# Reshaping a minibinder interface against HypA

The starting design was a 92-residue helical minibinder that rested its third and fourth helices on the strands and adjoining loops of HypA, a hydrogenase maturation nickel metallochaperone from Actinomycetes.

Target sequence: MTQDYQDGNALAGPLAELFTVDVTAATGRCVSCGHTGRVADLRVYAQAPGWVARCPGCEHVMLRLVRSPDAAWLDLQGTLSLRVPLPPA

Starting binder sequence: SKRRMMSLLRRVREFLELPQDSPGFEEKARALLEEAKRVYEDPNASDYDKMFAFIAINFFGKVATVSEEEYRMARGFLMQLVESMERRLRAQ

Computed backbone of the complex, before any changes:
Amino acid sequence: MTQDYQDGNALAGPLAELFTVDVTAATGRCVSCGHTGRVADLRVYAQAPGWVARCPGCEHVMLRLVRSPDAAWLDLQGTLSLRVPLPPA
Amino acid sequence: SKRRMMSLLRRVREFLELPQDSPGFEEKARALLEEAKRVYEDPNASDYDKMFAFIAINFFGKVATVSEEEYRMARGFLMQLVESMERRLRAQ
Repeated sequence: MTQDYQDGNALAGPLAELFTVDVTAATGRCVSCGHTGRVADLRVYAQAPGWVARCPGCEHVMLRLVRSPDAAWLDLQGTLSLRVPLPPA
Repeated sequence: SKRRMMSLLRRVREFLELPQDSPGFEEKARALLEEAKRVYEDPNASDYDKMFAFIAINFFGKVATVSEEEYRMARGFLMQLVESMERRLRAQ
């Protein structure tokens, strides 16, 4: 049975609590298969106490966001790099 | 420590292989819940170990109240995380 997922825009609210820039527009590179794409295009699963985002090319976990009452963990070990566009100067 | 985390990960993996109707299922879950709390509360635990511990607290704290479908889904994600952490620790 396949699990339902949303695209990476499901992370917009949670990520906006951590960052002032729009991280869903960032471009990430998967450590497993080298896929390069936007965070908005990842396959996101709500997994209490947070979210897991998988590479659309190979399903490797690229991003895990976990929230507790006093901290949030953003695990990027599955992502080689993030290119985050900045607002114009 | 690495040794403590490998031991915990092994026991979590063993638990996740049990059917939900296994003898002592809830008691075993409760024991793992308490161990996860000790990791979470340890000021010397790494941030990544604390993240795992918080996920484990959430998982084991709910085993008696979640639906079978919710359990199966959460189990799958936790097992994947266990495997990822075991691989990382062995590489150190």

Helix 3 lay across target P49, V66, W73 and D75, while helix 4 met target Y45, Q47, V52 and R64. All structures and binding outcomes here were computed, and none was measured. Every substitution was made in the binder, and each variant was built on the running best and compared with it.

## Helix 3 and its neighbours on helix 4

The first variant, F54I, replaced a ring that touched target P49, V66, S68, P69 and W73. It was predicted to diminish binding. No reliable pose emerged, but a shorter, branched side chain plausibly could not cover so broad a patch.

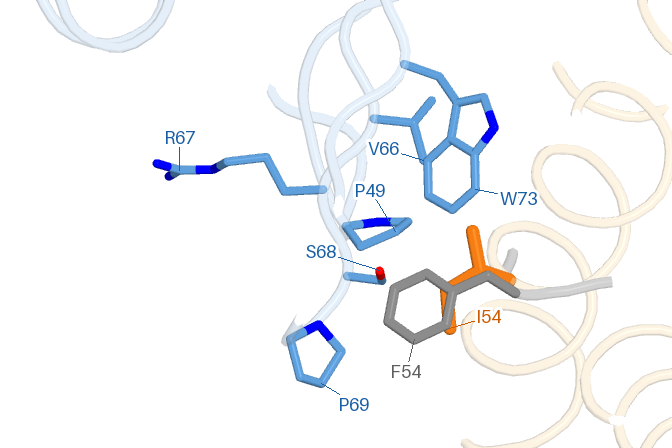
F54I, with the old side chain in gray, the new one in orange, and target residues including P49, V66 and W73 in blue. These views use one predicted model apiece and draw its polar contacts as dashes; the description keeps to bonds found in a majority of the models.

K50G and I55F together changed a lysine that grazed target W73 and an isoleucine seated against target P49 and V66. The modelled interface deteriorated sharply, and the binder could not be placed with confidence. Glycine may have loosened the helix, or phenylalanine may have crowded the site.

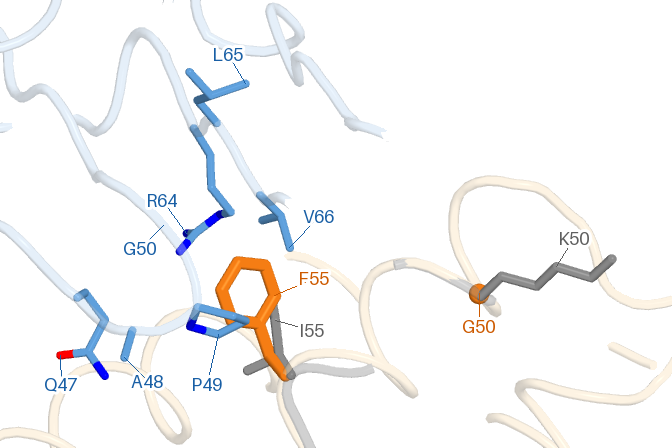
I55F and K50G, overlaid on the earlier design's pose, near target P49, R64 and V66.

K50M altered the same lysine, while F77N replaced a ring lying against target Y45, Q47 and V52. Predicted binding was essentially unchanged, and the starting design was retained. M50 still only brushed target W73. N77 kept the contact with target V52 and hydrogen-bonded to target Q47, R54 and, through its backbone, R64, so polar bonds may have offset the lost ring.

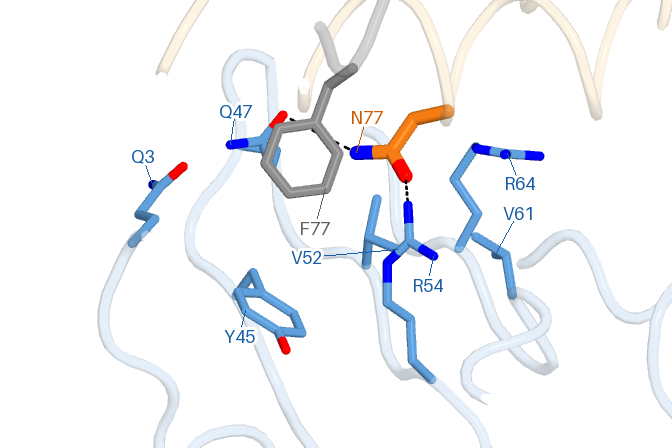
F77N among target Y45, Q47, V52 and R54.

Next came M51A with I55M. M51 had nestled among target R64, V66, W73 and D75, beside I55 on target P49 and V66. The pair was predicted to diminish binding greatly and gave no dependable pose. Alanine probably left a central cavity, although neither substitution's effect was isolated here.

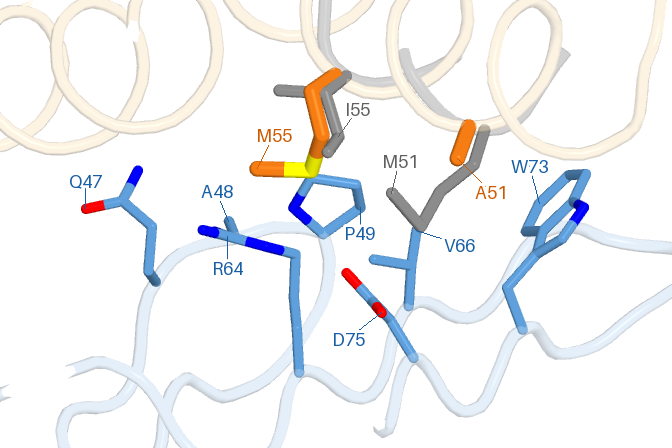
M51A and I55M, overlaid on the earlier design's pose, near target P49, V66, W73 and D75.

I55F, at the contact with target P49 and V66, was then paired with M73D, where methionine had skimmed target Q3 and Q47. The modelled interface deteriorated severely, leaving the pose uncertain. Both variants containing F55 had now fared badly, hinting that a rigid ring fitted poorly, though each carried a second change.

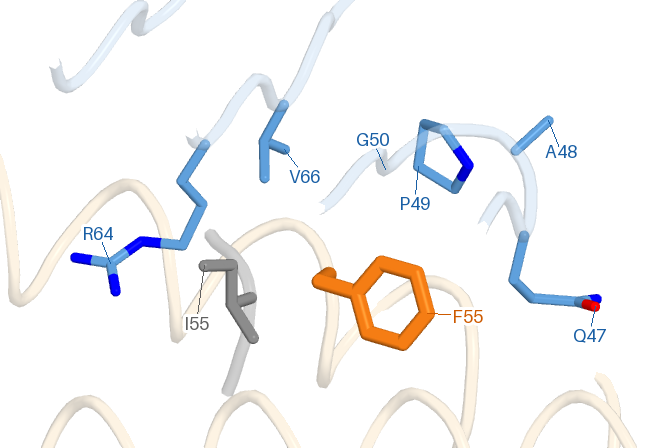
I55F near target P49, G50 and V66.

Y48K and I55L changed that isoleucine again, along with a tyrosine that hydrogen-bonded to target D75 and leaned on target D75 and Q77. Predicted binding fell steeply, with no trustworthy placement. Losing the tyrosine's contacts, shifting the branch point at position 55, or both could have been responsible.

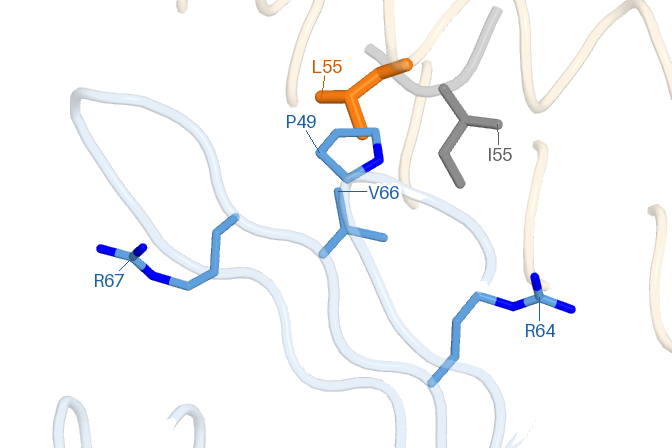
I55L near target P49, R64 and V66.

F54W enlarged the ring facing target P49, V66, S68, P69 and W73, and G76R replaced a glycine with no lasting target contact. The modelled interface improved, and this variant became the running best. W54 kept those neighbours except V66 and hydrogen-bonded to the backbone of target R67, while R76 found no steady partner. The indole NH, a donor that phenylalanine lacks, offered a possible explanation, but arginine could also have stabilized helix 4.

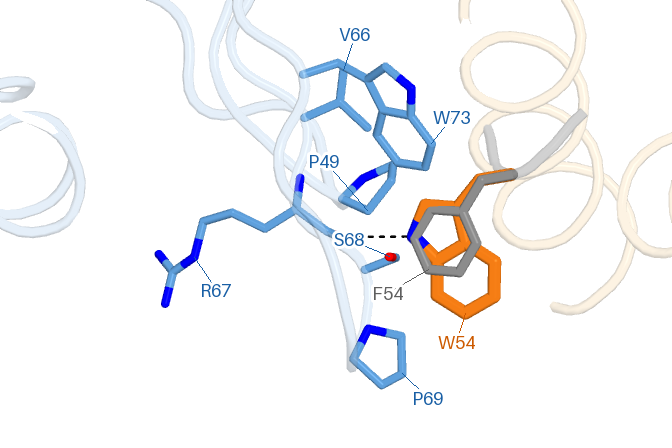
F54W beside target P49, R67, S68, P69 and W73.

## Helix 4 and the contacts with the target's loops

A74R lengthened a side chain that had only just reached target Q47. This substitution was predicted to diminish binding. The arginine merely grazed target Q47 and A48, so the contacts did not explain the loss.

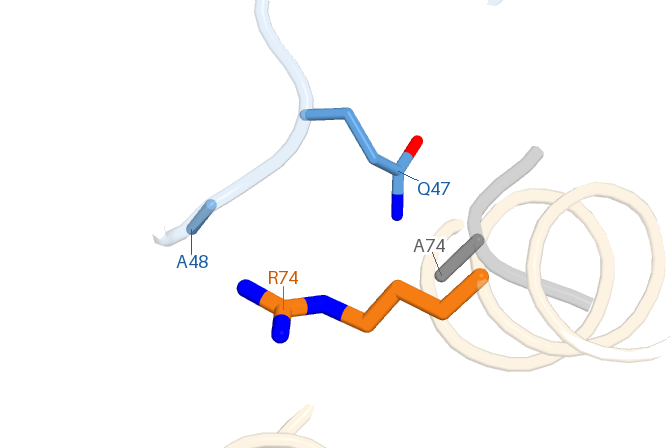
A74R beside target Q47 and A48.

F77Q removed the ring on target Y45, Q47 and V52, and Q80R replaced a glutamine that, in the running best, hydrogen-bonded to target R54. The modelled interface deteriorated. Q77 made a backbone hydrogen bond to target Q47 but lost target V52, and R80 formed a salt bridge with target E59 while sitting close to target R54. Repulsion between the arginines, plus packing lost by binder Y48 and I55, may have outweighed the gains.

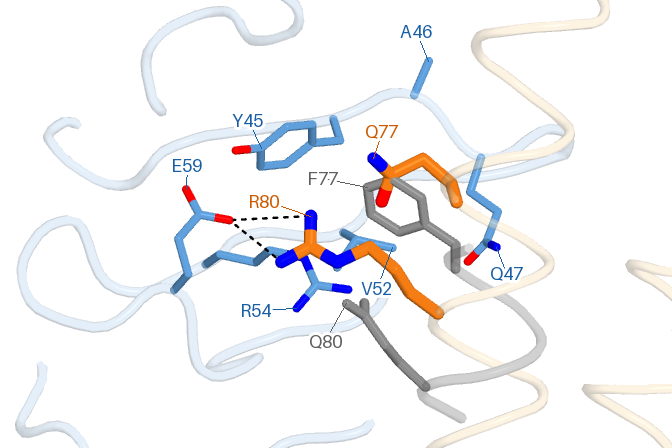
F77Q and Q80R among target Y45, Q47, V52, R54 and E59.

W54H put a smaller ring where tryptophan touched target P49, S68, P69 and W73 and bonded to the backbone of target R67. A large drop in predicted binding followed, and no pose was convincing. Histidine can also donate a hydrogen bond, so the missing ingredient was probably broad nonpolar surface or reach.

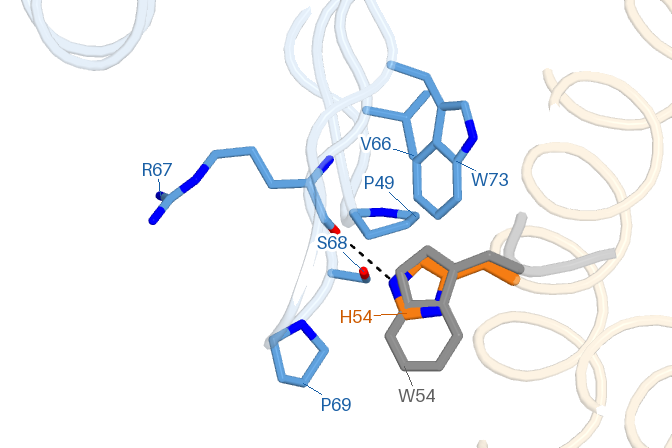
W54H near target P49, R67, P69 and W73.

L81A trimmed a leucine resting on target R64. It was predicted to diminish binding. Alanine scarcely reached that arginine, and binder Y48 lost its hold on target D75, suggesting that the leucine's bulk helped seat both helices.

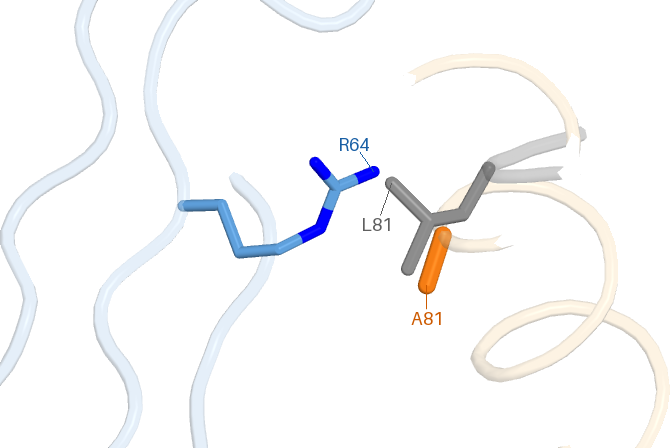
L81A beside target R64.

N58I and R88V made two polar positions hydrophobic: N58 had touched target P49, and R88 had lain against target Q77 and hydrogen-bonded to it. The modelled interface deteriorated. I58 contacted target A48 and P49, but V88 hardly reached target Q77. The lost bond may have cost more than the added packing returned, though the two changes were not separated.

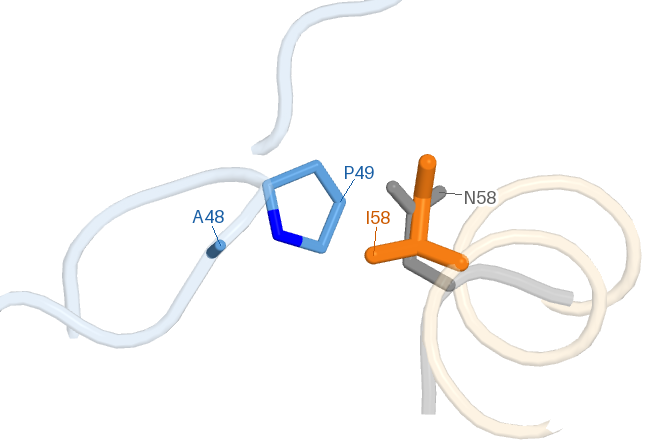
N58I beside target A48 and P49.

M85D placed an acid where methionine had made no consistent target contact. It was predicted to boost binding and joined F54W and G76R in the running best. D85 formed a salt bridge with target R64, which no longer rested on binder L81, and binder D47 and K50 settled against target W73. Pairing the arginine with an opposite charge was the likely benefit.

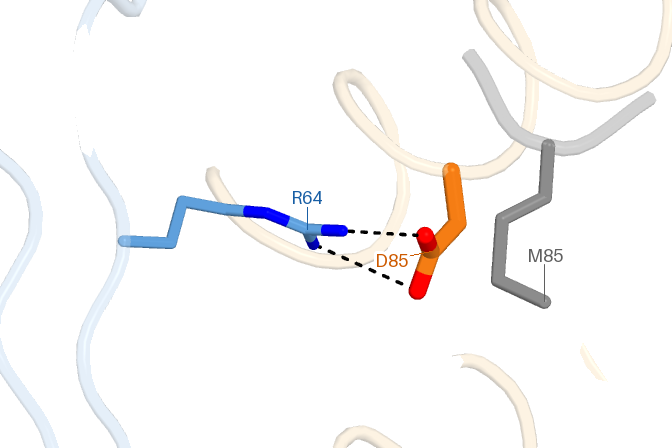
M85D beside target R64.

## The patch around target P49 and V66

W54V shrank the residue that now covered target P49, V66, S68 and P69 and bonded to the backbone of target R67. The modelled interface deteriorated greatly. Valine touched target V66, S68 and W73 but lost both prolines and the hydrogen bond. As with isoleucine and histidine, the side chain seemed too small to span the site.

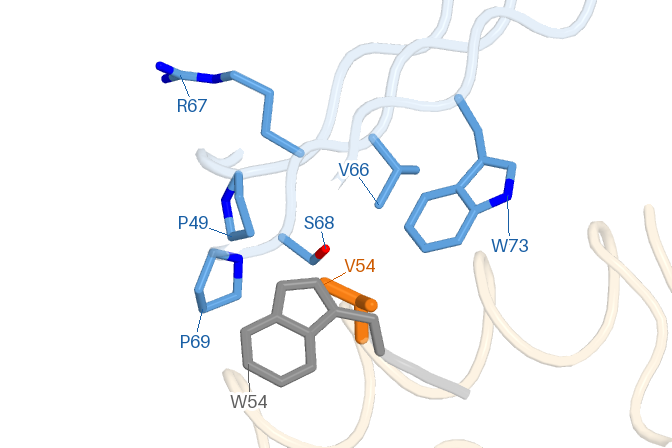
W54V among target P49, V66, S68, P69 and W73.

I55E introduced a charge where isoleucine met target P49 and V66. It was predicted to diminish binding severely. Glutamate retained only target V66, probably paying to shed water from its carboxylate against a nonpolar surface.

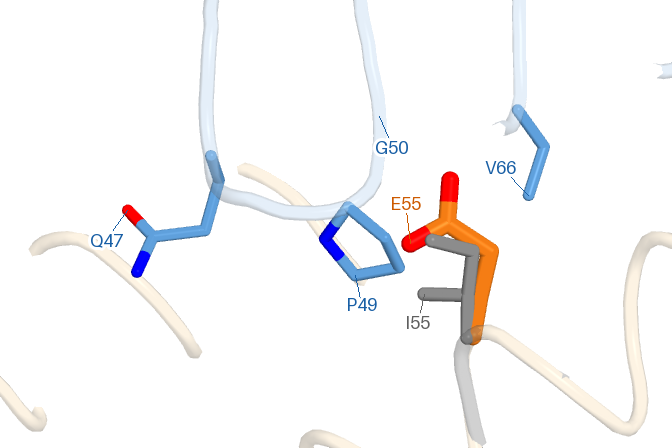
I55E near target P49, G50 and V66.

I55M, this time alone, put an unbranched side chain at the same contact with target P49 and V66. The modelled interface improved, and the substitution was kept. M55 held both contacts and added target G50, perhaps because its flexible chain followed the surface more closely. This suggested that M51A had caused the earlier pair's decline, although the surrounding sequence had since changed.

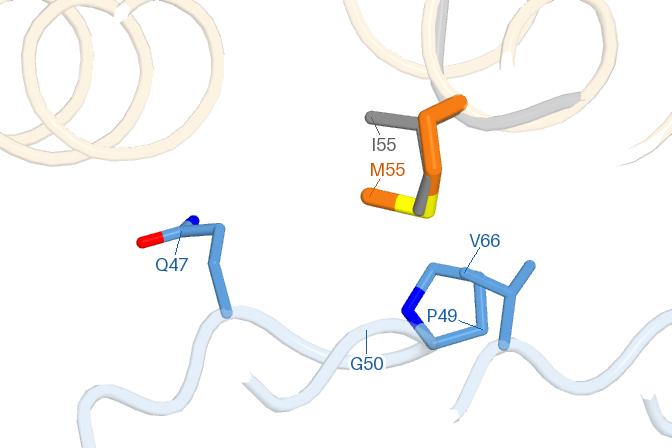
I55M near target P49, G50 and V66.

## The whole interface

The best design overall carried F54W, I55M, G76R and M85D. Its interface was modelled with confidence, and it was predicted to bind far better than the starting design.

Final binder sequence: SKRRMMSLLRRVREFLELPQDSPGFEEKARALLEEAKRVYEDPNASDYDKMFAWMAINFFGKVATVSEEEYRMARRFLMQLVESDERRLRAQ

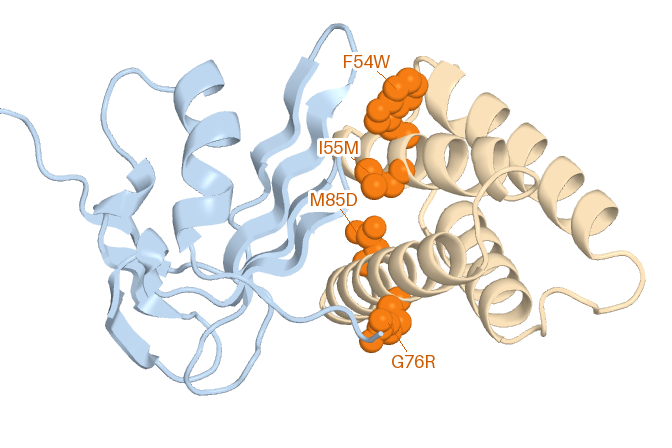
The final complex, with the target in pale blue, the binder in pale orange, and side chains that differ from the start as orange spheres.

The predictions favored a largely nonpolar core on helix 3. Position 54 preferred a large aromatic, with tryptophan lying on target S68 and P69 and bonding to the backbone of target R67. Position 55 preferred flexible methionine over target P49, G50 and V66. M51 filled the space among target R64, V66, W73 and D75, and Y48 bonded to target D75 and Q77, though neither was changed alone.

On helix 4, the predictions favored an acid at position 85 facing target R64, and leucine over alanine at 81. F77 covered the target surface around Y45 and V52, although a variant with asparagine there fared about as well. Q80 and R88 supplied contacts with target R54 and Q77, respectively.

The models argued against smaller side chains at 54, an acid at 55 and arginine at 74. Less certainly, because the evidence came from paired substitutions, they also disfavored phenylalanine at 55, truncation at 51 or 88, and a positive charge at 80 beside target R54.